The target is the putative addiction module antidote protein from Dependentiae bacterium.

Target sequence: MTRKKRAYRNLQELIADNVQDPQEAAAYLKAALEDEDERVFLLALRDVLEARGGGISDLAQSTGLNKQNLYRMLSKKGNPRLTSLKMVLHSIGFEMDIKPLKK

Starting nanobody binder, numbered sequentially: QVQLQESGGGLVQAGGSLRLSCAASGYNISKAHVGWYRQAPGKEREFVAAILPGSYLNYADSVKGRFTISRDNAKNTVYLQMNSLKPEDTAVYYCAAIDKKNPSGEYWGQGTQVTVSS

The two are predicted to dock like this:
């Protein structure tokens, strides 16, 4: 029998709910970009994609991109090309913006 | 083998402070989704605070402004600083972690008791 869903939300469910708000999703992605480890941003991007964009499978179908390549790109071993990164961001309602460094 | 060990609970008067620790072994907490939950007697477990990759923070409304979650990567430990404690904060506090590479779900500690007296 299917396990009864618990009354509290686990962390993954909480993340998915929070990033439905575009401002919260942007804040999460921005915080992840500030980490020195580029994999942190890829992990955050995957969280947002799965919550807002229907996940990697839906992205592959809508863009015609190879599903296996998308999984690899967003994995801990990923090194996305700029065009692929832009496409993923656009699919979840975001774009890249360039700001001058402060100081 | 993943283990999470909470510590730092105890008895404190209302208005006081405690710092809880969640030390991890067999699991790299620095890039993980880590959270604190609590369960009071006769109540369901509820979310308290989370720290996500990139140090993105999230708090339950009932603790916002009073509790601060943080992590120390060198010690592989997540902290919950609890200030301005109230009797309604009395509960067993649990540390939880989710590794997105592990589809079986969450890792949990055994819990640490926090008791806030009037």
């Amino acid at each position: 029998m299917t396990r009864k869903k618990r009354a509290y939300r686990n962390l993954q469910e909480l993340i998915a709910d929070n990033v439905q708000d575009p401002q919260e999703a942007a804040a999460y992605l921005k915080a992840a970009l500030e980490d020195e480890d580029e994999r942190v941003f890829l992990l955050a991007l995957r969280d947002v994609l799965e919550a807002r964009g229907g996940g990697i499978s839906d992205l592959a179908q809508s863009t015609g991109l190879n599903k296996q390549n998308l999984y690899r790109m967003l994995s801990k071993k990923g090194n996305p090309r700029l065009t692929s990164l832009k496409m993923v961001l656009h699919s979840i309602g975001f774009e890249m913006d360039i700001k001058p460094l402060k100081k | 083998q993943v283990q999470l060990q909470e510590s730092g609970g105890g008895l404190v008067q209302a208005g006081g402070s405690l710092r809880l620790s969640c030390a991890a072994s067999g699991y790299n907490i620095s890039k993980a989704h880590v959270g604190w939950y609590r369960q009071a007697p006769g109540k369901e477990r509820e979310f308290v605070a989370a720290i996500l990759p990139g140090s993105y923070l999230n708090y339950a409304d009932s603790v916002k402004g009073r509790f601060t979650i943080s992590r120390d990567n060198a010690k592989n430990t997540v902290y919950l600083q609890m200030n301005s404690l109230k009797p309604e904060d009395t509960a067993v506090y649990y540390c939880a972690a989710i590794d997105k590479k592990n589809p079986s779900g969450e890792y949990w500690g055994q819990g640490t008791q926090v008791t806030v007296s009037s």

Every structure and every change in binding is predicted, not measured.

## Design 1: Y56S

The binder's Y56, in CDR2, hydrogen-bonds to target E24 and rests against A27, Y28 and A31 on the same helix. Y56S is predicted to be unfavorable for binding. The variant cannot be placed reliably, perhaps because serine gives up the ring's packing without compensation.

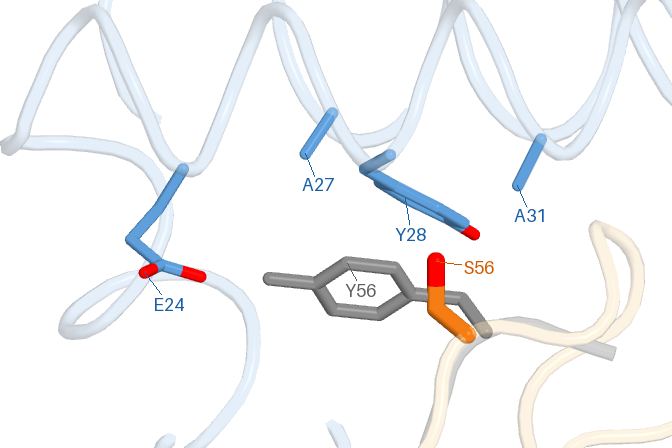
Y56S overlaid on the parent pose, with the old side chain gray, the new one orange and target E24, A27, Y28 and A31 blue. Dashes in these pictures mark polar contacts in a single prediction; some don't hold up in repeat predictions, and the text doesn't count them.

## Design 2: V34M

V34, in CDR1, only grazes target L11. The takeaway for V34M is that predicted binding holds steady. Methionine makes equally slight contact, so its length seems to add little, and valine stays.

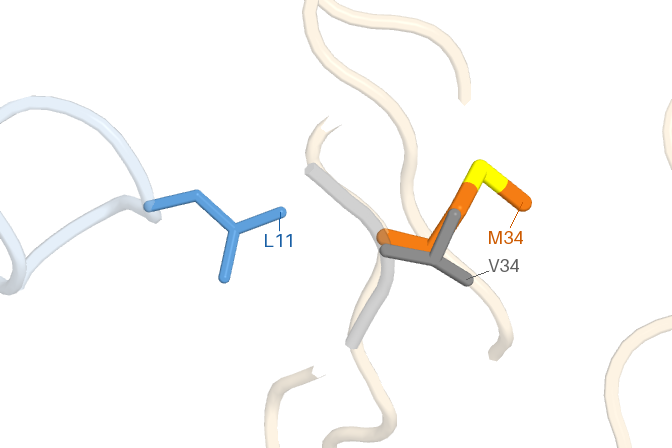
V34M beside target L11.

## Design 3: G35F

The binder's G35 also has marginal contact with target L11. Our model estimates that G35F leaves binding about the same. Phenylalanine reaches target L11, L14 and I15, but binder Y37 loses its hydrogen bonds to the target backbone. The effects may cancel, and the change is not kept.

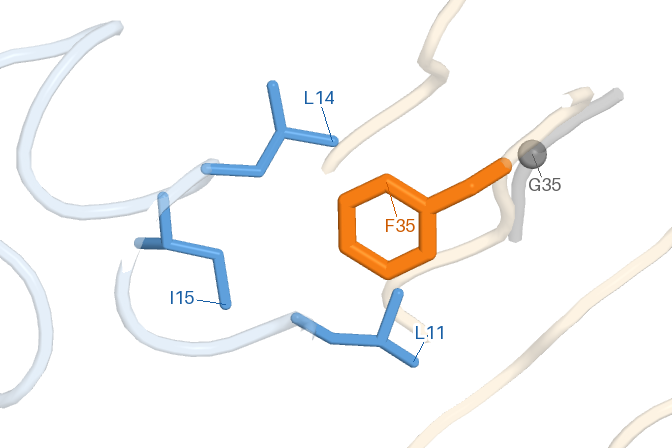
G35F with target L11, L14 and I15.

## Design 4: Y56I

A branched aliphatic side chain replaces the tyrosine lying along the target helix from E24 to A31. Y56I is computed to be unfavorable for binding. No dependable pose emerges, which suggests that hydrophobicity alone cannot substitute for tyrosine.

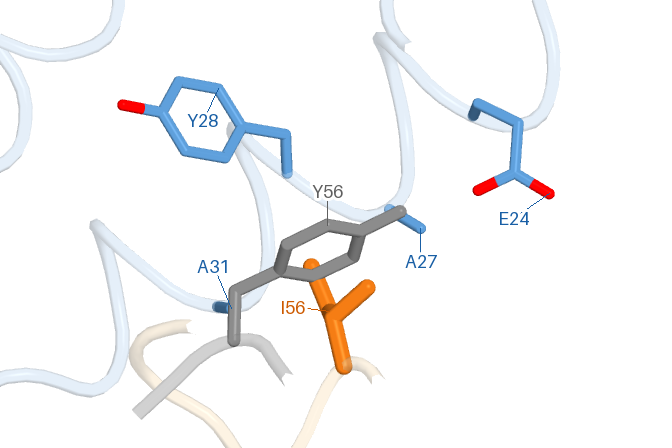
Y56I with target E24, A27, Y28 and A31.

## Design 5: H33Y, A50T, L52N, P53I

Binder H33 contacts target I15 and D47, and L52 lies against target I15 and Y28. A50 brushes target L11, and P53 brushes target Y28 and V40. With all four changed, predicted binding deteriorates. The pose is uncertain. A polar asparagine may suit the hydrophobic patch poorly, but no change is isolated.

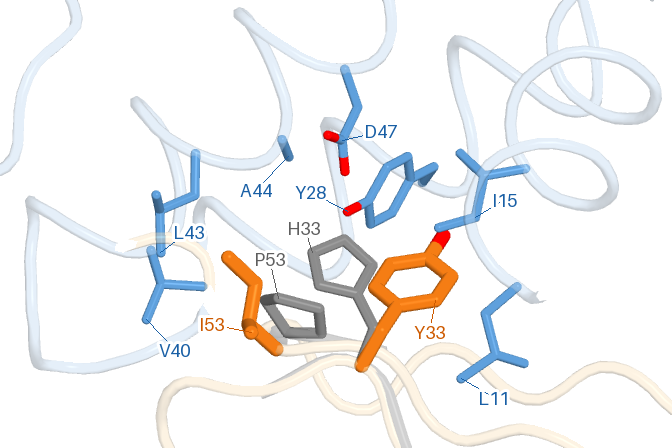
H33Y and P53I overlaid on the parent pose, near target I15, Y28, V40 and D47.

## Design 6: Y56R

Arginine replaces the tyrosine that hydrogen-bonds to target E24. Our model estimates that Y56R does not appreciably alter binding. In a shifted pose, arginine lies against target E24 and hydrogen-bonds to N18, possibly offsetting losses such as binder H33's bond to target D47. The parent sequence stands.

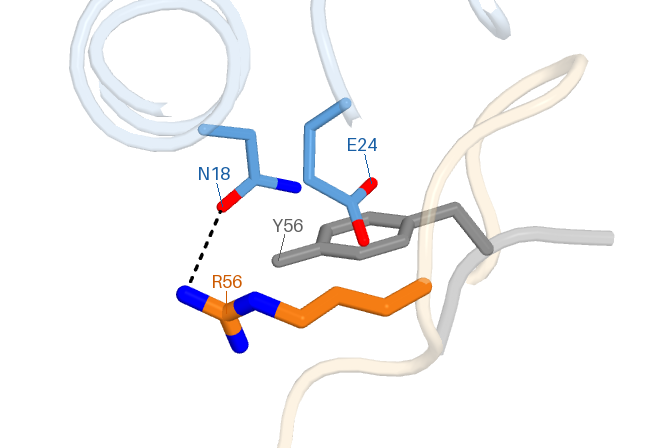
Y56R near target N18 and E24, with the parent overlaid on the new pose.

## Design 7: G35S, A50L, G54A, Y56P

Binder G35 and A50 skim target L11, G54 skims target A31, A32, D35 and V40, and Y56 covers the helix around target Y28. Together, the changes are predicted to be strongly unfavorable for binding. No reliable pose is found. Adding proline and removing glycine could distort CDR2, although the effects cannot be separated.

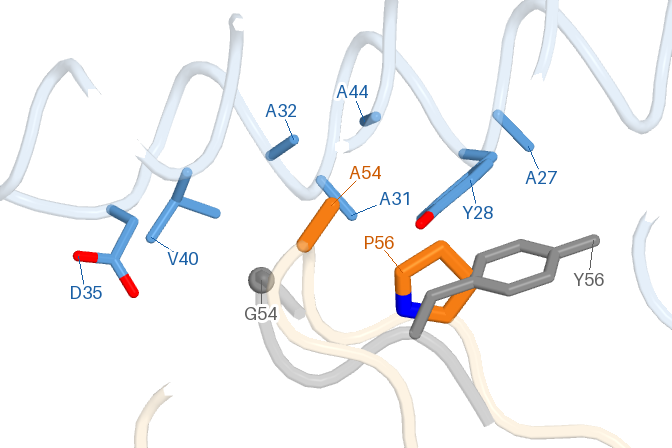
Y56P and G54A overlaid on the parent pose, near target Y28, A31, A32 and V40.

## Design 8: G54Y

Here G54, which lightly contacts target A31, A32, D35 and V40, changes alone. The takeaway for G54Y is that modelled binding deteriorates. The binder has no clear placement, plausibly because a ring is too bulky where the loop approaches the target.

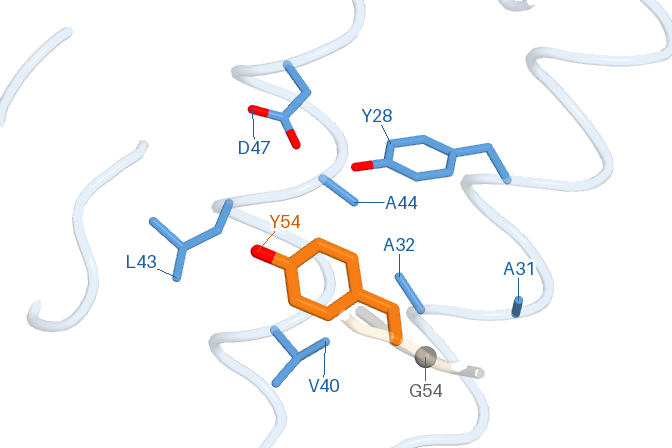
G54Y among target Y28, A31, A32 and V40.

## Design 9: K101Q

K101, in CDR3, has no lasting contact with the target. Our model estimates that K101Q leaves binding essentially unchanged. Glutamine merely grazes target K76, apparently adding little, and is not adopted.

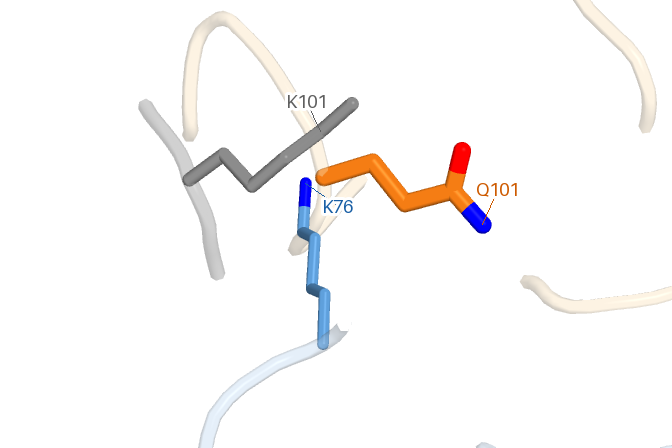
K101Q beside target K76.

## Design 10: K101L

The same unengaged lysine now becomes leucine. K101L is predicted to be favorable for binding. Leucine rests against target R39, and its backbone hydrogen-bonds to target K76, although binder H33 loses its bond to target D47. Glutamine also removes the charge, so nonpolar packing is the likelier source of the gain. K101L enters the parent sequence.

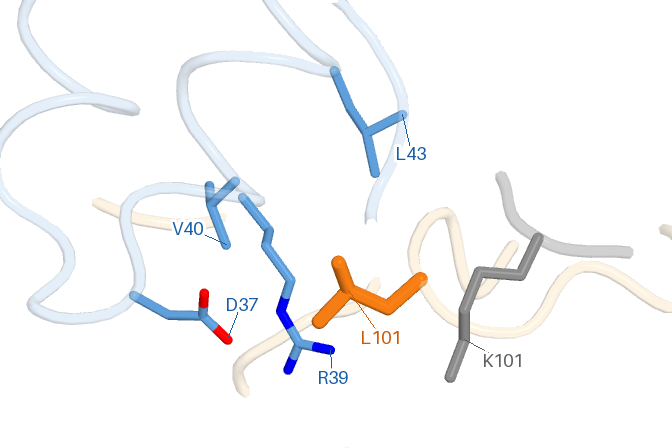
K101L near target D37, R39, V40 and L43, with the previous parent overlaid on the new pose.

## Design 11: G35F, A50V, L52W, P53L

Binder G35 and A50 lie at the edge of target L11, L52 meets target I15 and Y28, and P53 now meets target V40. The takeaway for this set is that predicted binding deteriorates. F35, W52 and L53 reach more of the target, but the framework loses Y37's bond to the target L11 backbone and E44's contact with target A7. The added bulk may unseat the framework.

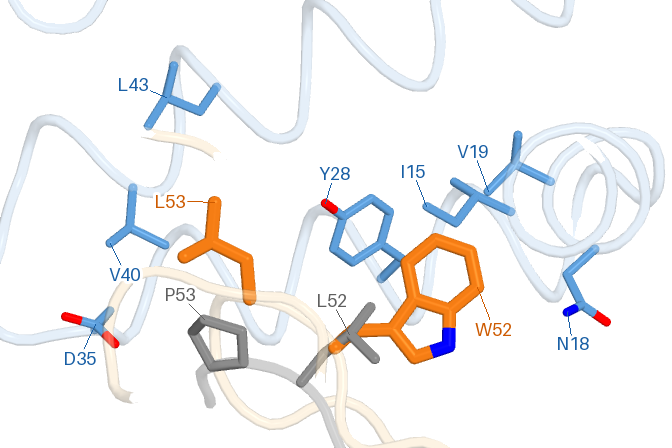
L52W and P53L with target I15, N18, Y28, V40 and L43.

## Design 12: P103K

P103, in CDR3, makes no persistent target contact. Our model estimates that P103K diminishes binding. Lysine finds no partner either, and several framework contacts with target A7, Y8 and R9 disappear. Proline may help indirectly in this parent sequence by shaping the loop.

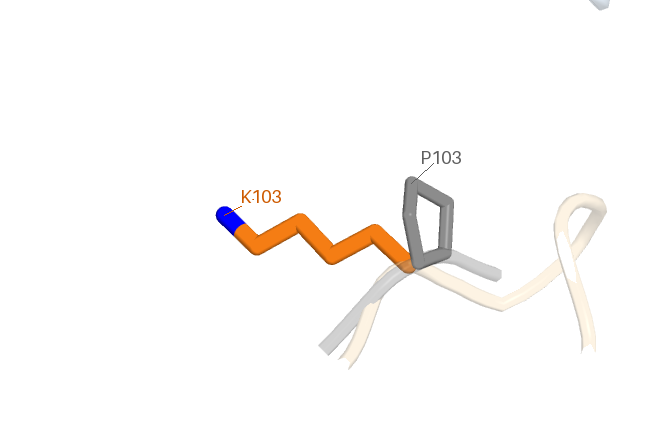
P103K, with no target residue near enough to draw.

## Design 13: Y56S

In the parent sequence carrying L101, Y56 still contacts target E24, A27 and Y28. Y56S is again predicted to be unfavorable for binding. Serine keeps a hydrogen bond to E24, but both it and binder L52 lose touch with target Y28. That bond apparently cannot make up for the lost packing.

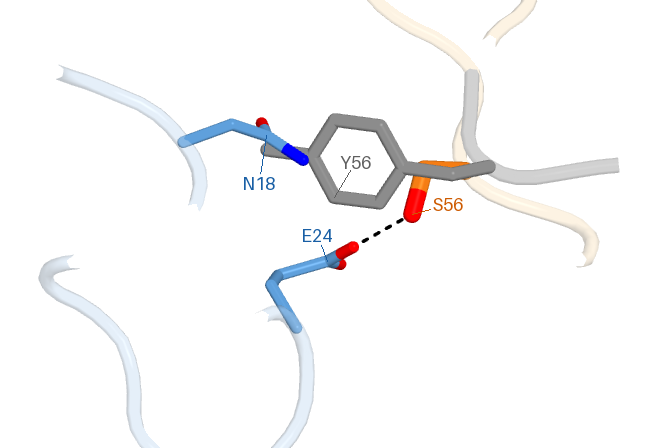
Y56S near target N18 and E24, with the parent overlaid on the new pose.

## Design 14: Y56G

This change removes the side chain contacting target E24, A27 and Y28 altogether. The takeaway for Y56G is that predicted binding improves. The pose shifts: the backbones of binder S55 and G56 hydrogen-bond to target E24, and binder P53 settles against target Y28 and A31. Glycine probably permits a close approach or backbone shape that serine and isoleucine do not. Y56G joins K101L in the parent sequence.

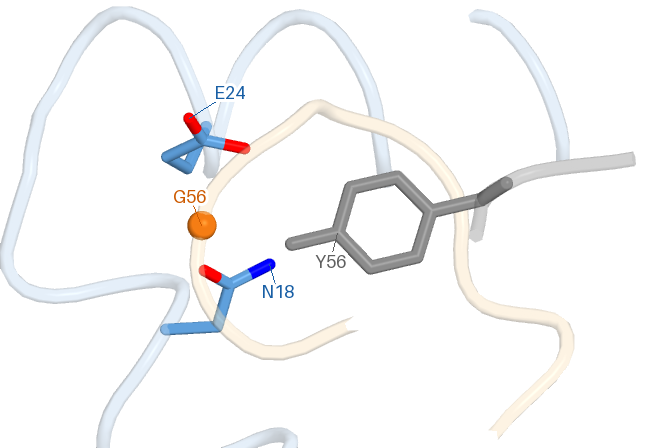
Y56G near target N18 and E24, with the previous parent overlaid on the new pose.

## Design 15: P53L

Binder P53 now sits against target Y28 and A31, and its backbone hydrogen-bonds to target N18. Our model estimates that P53L diminishes binding. Leucine also reaches target A32, but the N18 bond is lost, as are binder S55's bonds to target E24. The extra packing seems too little to repay them.

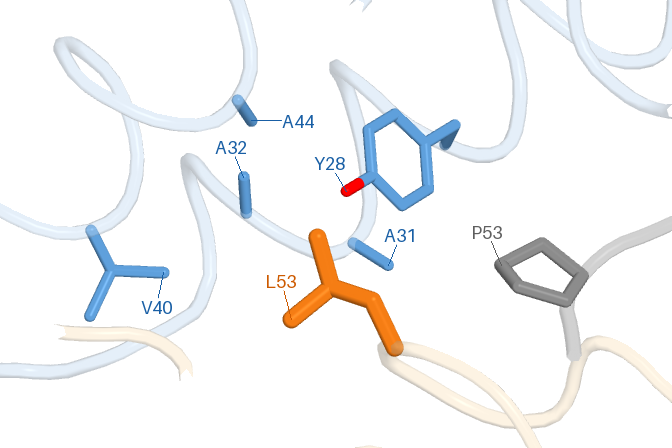
P53L near target Y28, A31 and A32, with the parent overlaid on the new pose.

## Design 16: P103H

In the current pose, P103 just brushes target Q12. P103H is predicted to be strongly unfavorable for binding. Histidine reaches target L43, while binder Y37, P53 and S55 lose interactions with target L11, A31 and E24, respectively. Accommodating the ring may disturb the wider interface, though the contacts do not fully explain so large a loss.

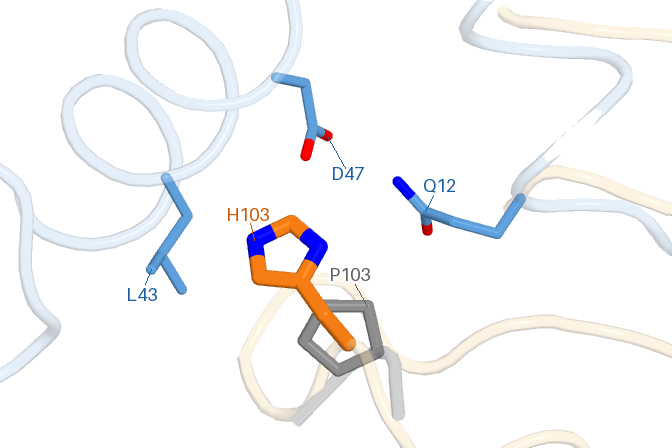
P103H with target Q12, L43 and D47.

## Design 17: H33Y, L52F, L57T, I98G

Binder H33 and L52 contact target I15, L57 contacts target L14, D17 and N18, and I98 contacts target L11 and Q12. With these four changes, computed binding deteriorates. Both new rings reach target N18, but T57 disengages and G98 scarcely meets target L11. The lost aliphatic packing may outweigh the gains, although no single change can be blamed.

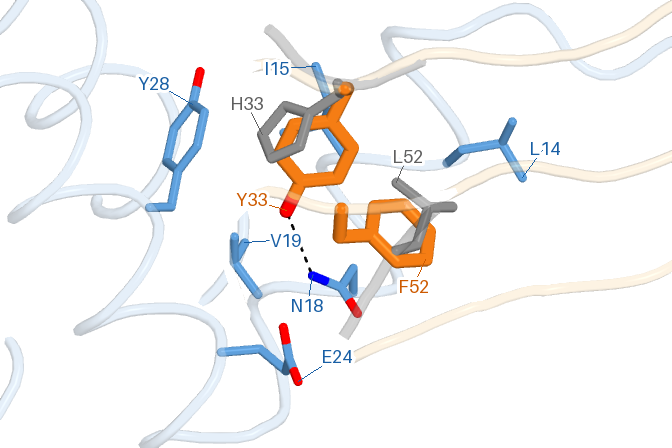
H33Y and L52F near target L14, I15, N18 and Y28, with the parent overlaid on the new pose.

## Design 18: P53L, I98L, P103K, E106Q

Binder P53 contacts target N18, Y28 and A31. In CDR3, I98 meets target L11 and Q12, P103 grazes target Q12, and E106 rests against target N10. Our model estimates that the combination boosts binding, and all four changes are kept.

L53 lies against target Y28 and A32, and L98 retains isoleucine's partners. K103 contacts target L43 and forms a salt bridge with target D47, while Q106 hydrogen-bonds to the target L11 backbone. These gains may outweigh the loss of CDR2's backbone bonds to target E24. P53L and P103K are each unfavorable alone, the latter in an earlier parent sequence, so their effects probably depend on context.

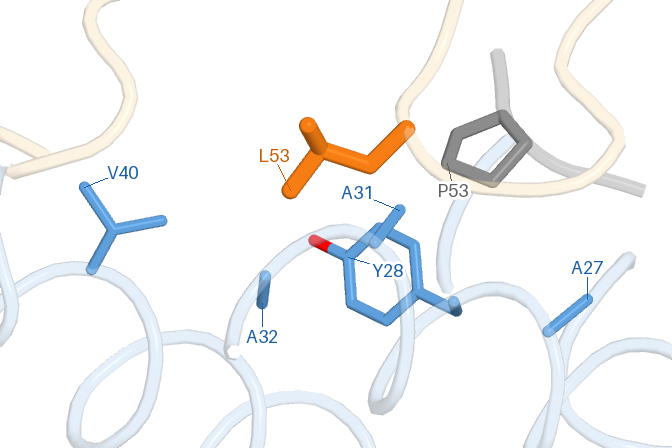
P53L with target A27, Y28, A31, A32 and V40.

## What the target wants from a binder

Design 18 is the best overall, with far better predicted binding than the start and a confidently modelled interface. It carries P53L, Y56G, I98L, K101L, P103K and E106Q.

Final sequence: QVQLQESGGGLVQAGGSLRLSCAASGYNISKAHVGWYRQAPGKEREFVAAILLGSGLNYADSVKGRFTISRDNAKNTVYLQMNSLKPEDTAVYYCAALDKLNKSGQYWGQGTQVTVSS

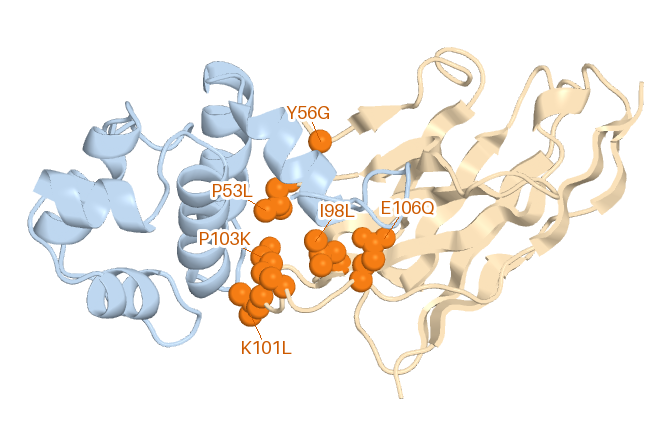
The final complex, with the target pale blue, the binder pale orange and side chains that differ from the start as orange spheres.

The predictions favor a framework that holds the target's N-terminal segment. Binder Y37, R45 and W108 surround target Y8, Y37 hydrogen-bonds to the nearby backbone, and F47 meets target L14. Medium-sized side chains at binder positions 33, 52, 53 and 98 cover target L11, L14, I15 and Y28. Glycine is preferred at 56, beside a serine that hydrogen-bonds to target E24.

In CDR3, the predictions favor leucine at 101 against target R39, V40 and L43. Within the final combination, lysines at 100 and 103 pair with target D35 and D47, and glutamine at 106 bonds to the target backbone.

They disfavor tyrosine at binder position 54, serine or isoleucine at 56, histidine at 103, and added bulk that gains packing at the expense of the framework's contacts.